# Substitutions in a nanobody designed against a DUF2922 protein

The target was a DUF2922 domain-containing protein from Jeotgalicoccus.

Target sequence: MEEKLVMVFITNQEKRYTLTINNPKEGLTAAEVEAEAARLIAENVLRPSQGIPVSLYSAKIVNTSTEVLK

Starting nanobody (the binder), numbered sequentially: QVQLVESGGGLVQAGGSLTLSCVASGRTSSIRAMGWFRQAPGKEREFVAAISLSDGDTNYADSVKGRFTISRDDAKNTVYLQMNSLKPEETAVYYCAAIPLLQRVRREENYKYWGQGTQVTVSS

All structures and effects reported here were computed, and binding was never measured.

## p.Ser30Gln

With p.Ser30Gln in CDR1, the binder was predicted to outperform the starting sequence. Like serine, glutamine only grazed target Arg39 and Glu43, so the contacts did not explain the gain. This design became the parent sequence.

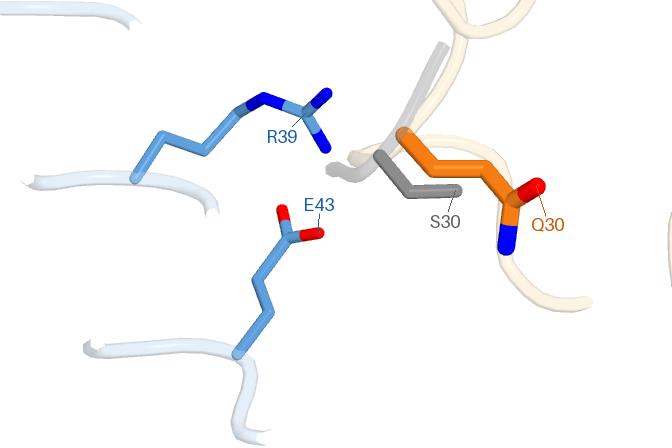
p.Ser30Gln near target Arg39 and Glu43, with the old side chain gray, the new one orange and target residues blue. The close-ups each come from a single predicted structure, whose polar contacts are dashed; the text goes by what most predictions agree on, which may be fewer bonds.

## p.Ser29Asp

p.Ser29Asp in CDR1 was expected to raise affinity and was carried forward. Serine had made marginal contact with target Glu43, and aspartate placed a like charge near it. However, binder Arg32 gained a salt bridge to Glu43, which may have outweighed the repulsion.

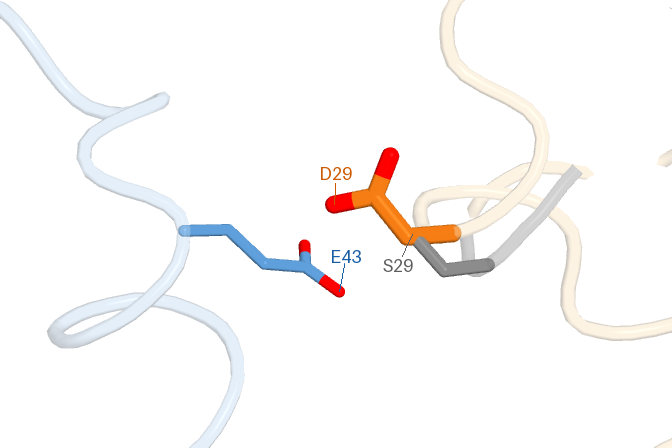
p.Ser29Asp with target Glu43.

## p.Leu102Val and p.Arg104Asp

Together, p.Leu102Val and p.Arg104Asp within CDR3 disfavored predicted binding and were not retained. Valine preserved the backbone hydrogen bond to target Lys25 and the contact with Glu36, and added one with Leu28. Aspartate lost the arginine's salt bridges to target Glu3 and Glu26. Charge reversal beside these acidic residues was the likelier cause, although it was not tested alone.

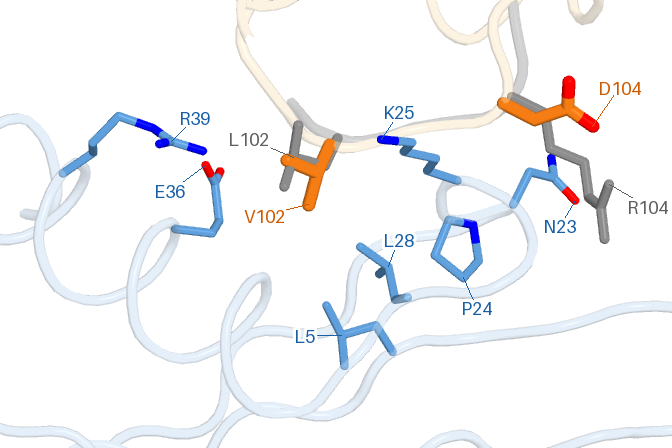
p.Leu102Val and p.Arg104Asp with target residues including Asn23, Lys25, Leu28 and Glu36.

## p.Arg104Trp

With p.Arg104Trp in place, the binder was predicted to underperform the parent sequence by a wide margin, and the design was dropped. No reliable complex was obtained. Tryptophan could not replace the salt bridges to target Glu3 and Glu26, and its rigid ring may have fitted this polar site poorly.

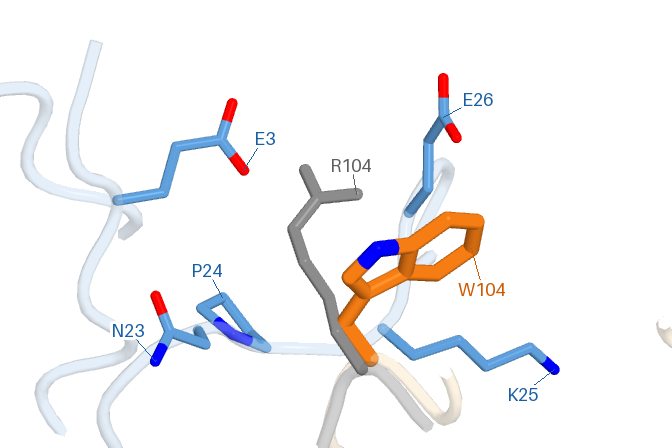
p.Arg104Trp with target Glu3 and Asn23 through Glu26.

## p.Gln103Asp and p.Arg107Thr

The CDR3 pair p.Gln103Asp and p.Arg107Thr was expected to lower affinity sharply and was discarded. In the parent sequence, Gln103 lay against target Ile21 and Asn23 and hydrogen-bonded to the Asn22 backbone, while binder Arg107 hydrogen-bonded to Asn23. The shorter replacements may have failed to reach these partners, but the design's placement was too uncertain to tell.

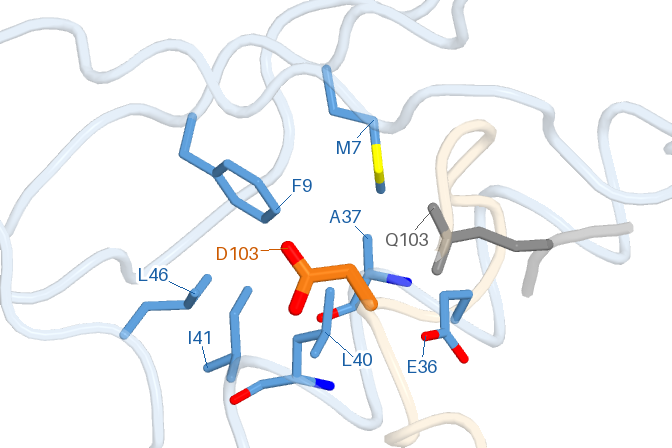
p.Gln103Asp laid onto the parent sequence's pose, with target residues including Met7, Phe9, Glu36 and Leu40.

## p.Asn110Gly

p.Asn110Gly within CDR3 strongly disfavored predicted binding and was not kept. The asparagine had only brushed target Asn22 and Asn23, yet no dependable binding mode emerged without it. Such slight contacts did not account for the loss; glycine may instead have made the loop too flexible.

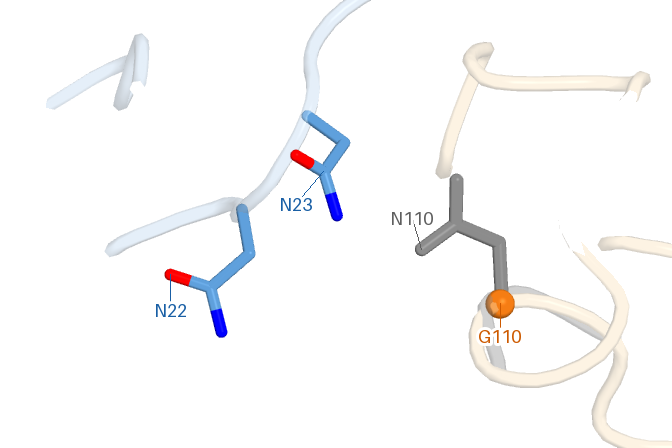
p.Asn110Gly laid onto the parent sequence's pose, with target Asn22 and Asn23.

## p.Asp29Glu and p.Ser52Arg

With p.Asp29Glu in CDR1 and p.Ser52Arg in CDR2, the binder was predicted to outperform the parent sequence, which it replaced. Glutamate made only glancing contact with target Glu43, apparently easing the charge conflict. Arginine rested against target Lys25, whereas serine had lacked a stable partner, although binder Asp55 lost its salt bridge to that lysine. Either substitution could have supplied the gain.

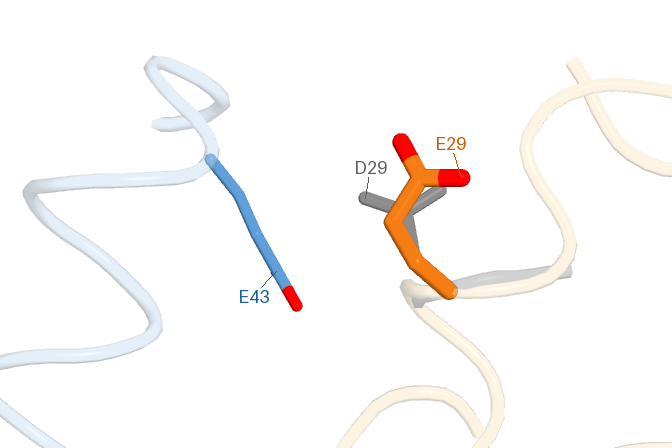
p.Asp29Glu with target Glu43.

## p.Gln103Val

p.Gln103Val was expected to lower affinity greatly and was set aside. The binder could not be placed reliably on the target. Valine's side chain cannot hydrogen-bond to the target Asn22 backbone and, like the aspartate tried earlier, is shorter than glutamine. The position therefore appeared to need both reach and a hydrogen-bond donor.

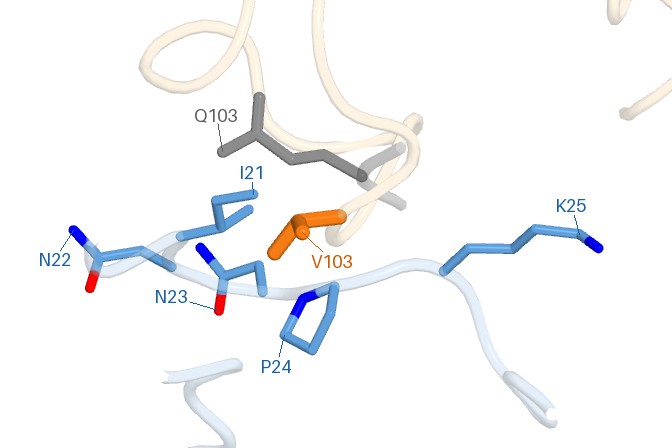
p.Gln103Val laid onto the parent sequence's pose, with target Ile21 through Lys25.

## p.Arg107His

p.Arg107His within CDR3 had an approximately neutral influence on predicted binding, and the parent sequence was kept. Histidine stayed against target Asn23 but lost the arginine's hydrogen bond to it. Binder Glu109 formed a new hydrogen bond to Asn23, possibly compensating.

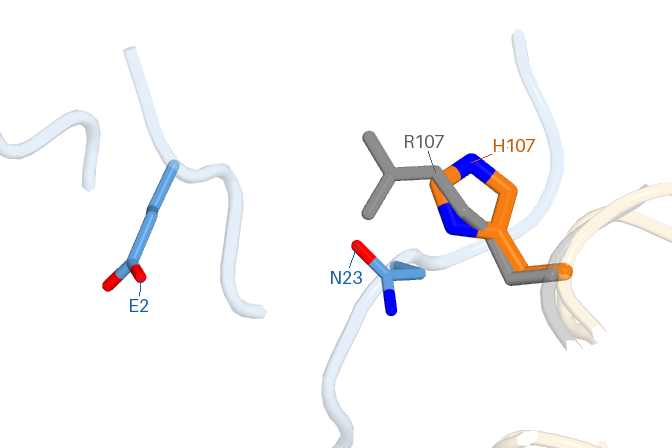
p.Arg107His with target Glu2 and Asn23.

## p.Arg32Pro and p.Arg52Ile

With p.Arg32Pro and p.Arg52Ile in place, the binder was predicted to fall far short of the parent sequence, and neither was adopted. No trustworthy complex resulted. Binder Arg32 had formed salt bridges with target Glu36 and Glu43, and binder Arg52 had contacted target Lys25. Proline removed the charge complementing the acidic helix and may have distorted CDR1, but its effect was not isolated.

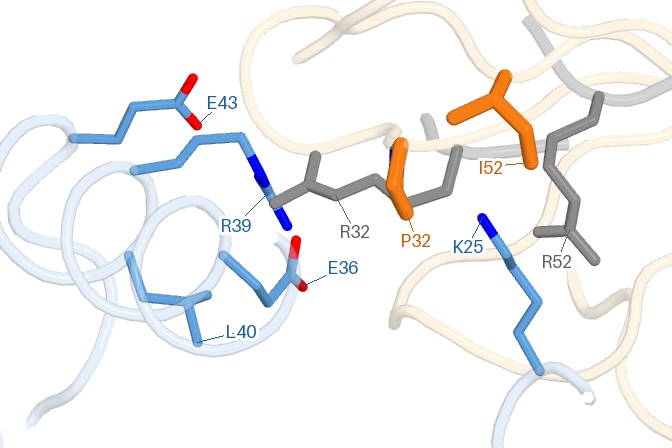
p.Arg32Pro and p.Arg52Ile with target Lys25, Glu36, Arg39, Leu40 and Glu43.

## p.Pro100Ile and p.Leu102Ile

The CDR3 pair p.Pro100Ile and p.Leu102Ile was expected to raise affinity and was carried forward. Binder Pro100 had skimmed target Glu36, whereas Ile100 had no persistent contact. Binder Ile102 kept the leucine's interactions, added side-chain contacts with target Lys25 and Leu28, and formed a backbone hydrogen bond to Glu36. In CDR1, Gln30 settled against target Glu43, and the Ile31 backbone hydrogen-bonded to target Arg39. Both loops thus seemed better seated, through either substitution or both.

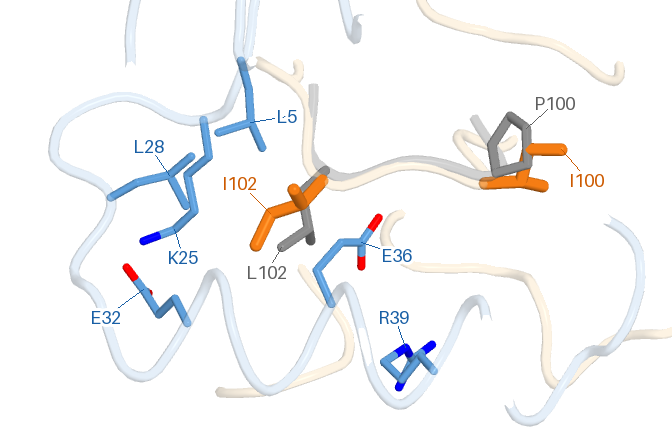
p.Pro100Ile and p.Leu102Ile with target residues including Lys25, Leu28, Glu36 and Arg39.

## p.Gln30Leu and p.Asn110Asp

Together, p.Gln30Leu and p.Asn110Asp had little influence on predicted binding and were not adopted. Leucine kept the contact with target Glu43 and also reached the hydrophobic Val45. Aspartate preserved the hydrogen bond that binder Asn110 now made to target Asn23, while binder Arg107 lost its own. Small gains and losses may have canceled.

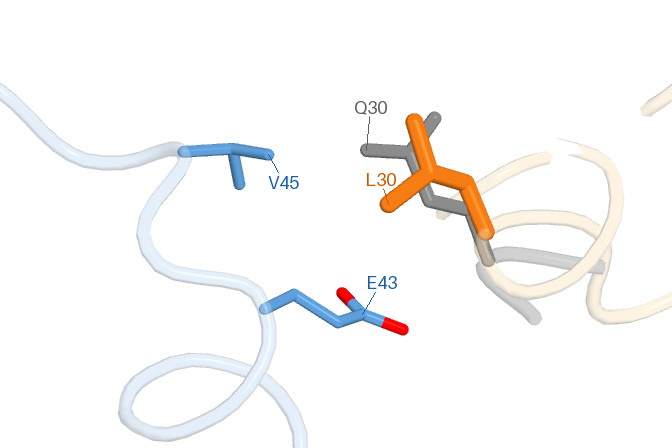
p.Gln30Leu with target Glu43 and Val45.

## p.Arg32Pro and p.Arg52Trp

With p.Arg32Pro and p.Arg52Trp in place, the binder was predicted to underperform the parent sequence severely, and the design was dropped. Tryptophan maintained contact with target Lys25. Proline still touched target Arg39, but the salt bridges to Glu36 and Glu43 disappeared. Backbone hydrogen bonds to Arg39 shifted from binder Glu29 and Ile31 to Gln30 and Ile100. The recurring loss implicated proline, although both designs containing it also lacked binder Arg52.

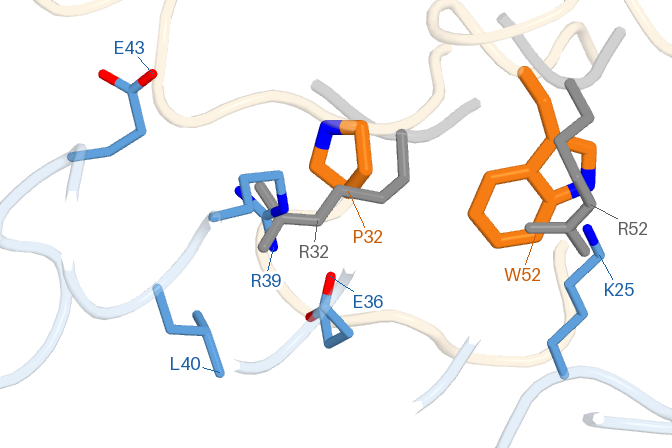
p.Arg32Pro and p.Arg52Trp with target Lys25, Glu36, Arg39, Leu40 and Glu43.

## p.Arg32Asn and p.Arg104Gln

The pair p.Arg32Asn and p.Arg104Gln was expected to lower affinity and was not retained. Asparagine hydrogen-bonded to target Glu36, and glutamine kept the backbone hydrogen bond to target Asn23, but the salt bridges of both arginines were lost. CDR1 contacts also rearranged, bringing binder Glu29 against the like-charged target Glu43. Neutral polar groups appeared to be only partial replacements for positive charge.

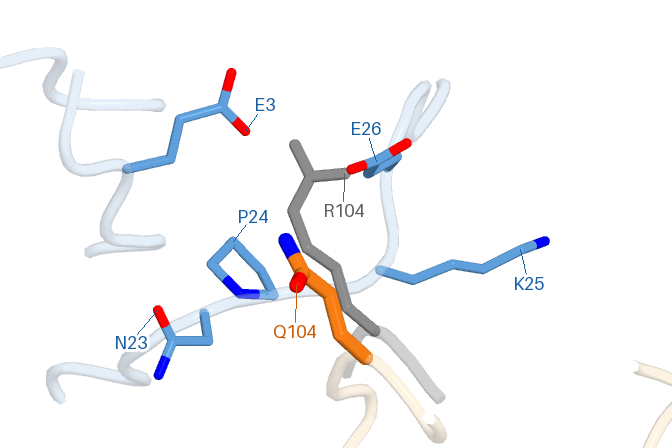
p.Arg104Gln with target Glu3 and Asn23 through Glu26.

## p.Ile102Phe

p.Ile102Phe within CDR3 markedly disfavored predicted binding and was discarded. Phenylalanine still contacted target Lys25, Leu28 and Glu36, but the backbone hydrogen bond to Glu36 was lost. Binder Glu29 and Ile31 lost theirs to target Arg39, and binder Gln30 moved from target Glu43 to Val45. The ring was probably too large for a site that had accommodated leucine, valine and isoleucine.

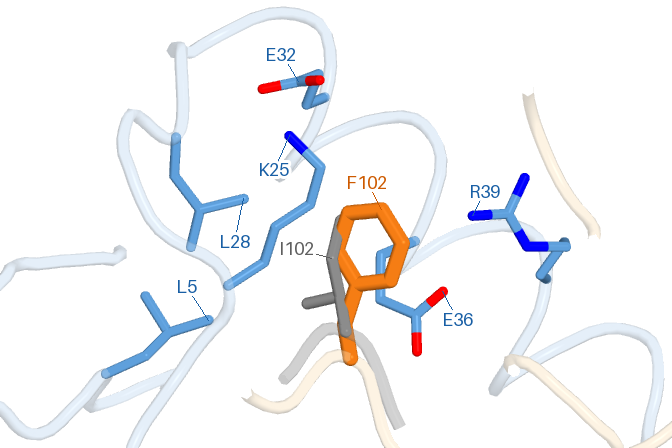
p.Ile102Phe with target residues including Leu5, Lys25, Leu28 and Glu36.

## p.Leu101Asn

With p.Leu101Asn in CDR3, the binder was predicted to perform far below the parent sequence, which was kept. Asparagine still lay against target Ile21, but its amide presumably suited this nonpolar neighbor less well than leucine had. Binder Ile31 and Ile102 lost backbone hydrogen bonds to target Arg39 and Glu36, respectively, suggesting wider loosening.

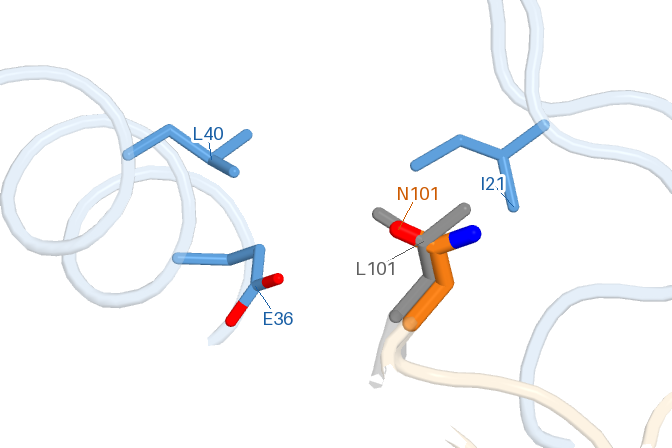
p.Leu101Asn with target Ile21, Glu36 and Leu40.

## Resulting design and interface requirements

The best design carried p.Ser29Glu, p.Ser30Gln, p.Ser52Arg, p.Pro100Ile and p.Leu102Ile. It was predicted to bind far better than the starting nanobody, through a confidently modelled interface.

Final sequence: QVQLVESGGGLVQAGGSLTLSCVASGRTEQIRAMGWFRQAPGKEREFVAAIRLSDGDTNYADSVKGRFTISRDDAKNTVYLQMNSLKPEETAVYYCAAIILIQRVRREENYKYWGQGTQVTVSS

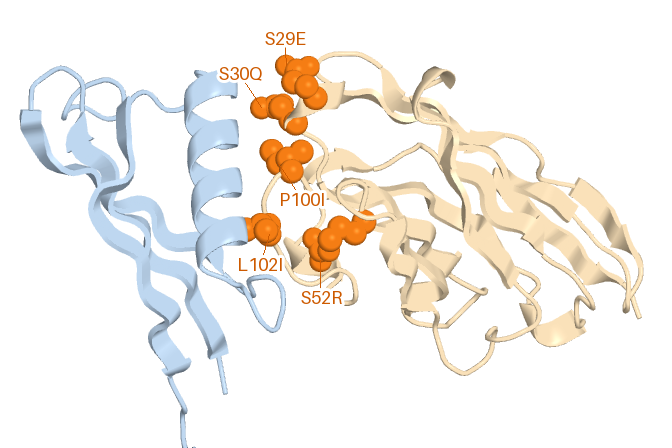
The whole final complex, with the target pale blue, the binder pale orange and side chains differing from the start as orange spheres.

The predictions favored a CDR3 combining aliphatic and polar side chains: Leu101 against target Ile21, Ile102 against target Lys25, Leu28 and Glu36, and Gln103 donating a hydrogen bond to the target Asn22 backbone. They also favored positive charge at binder position 104, facing target Glu3 and Glu26, and at binder position 32, facing target Glu36 and Glu43, although Arg32 was only replaced in paired substitutions. The best designs also held CDR1 against the target helix through backbone hydrogen bonds to Arg39.

Binder position 107 tolerated histidine, and positions 30 and 110 jointly tolerated leucine and aspartate. The predictions weighed against asparagine at binder position 101, an aromatic ring at 102, short side chains at 103, neutral or acidic residues at 104, glycine at 110 and, less certainly, proline at 32.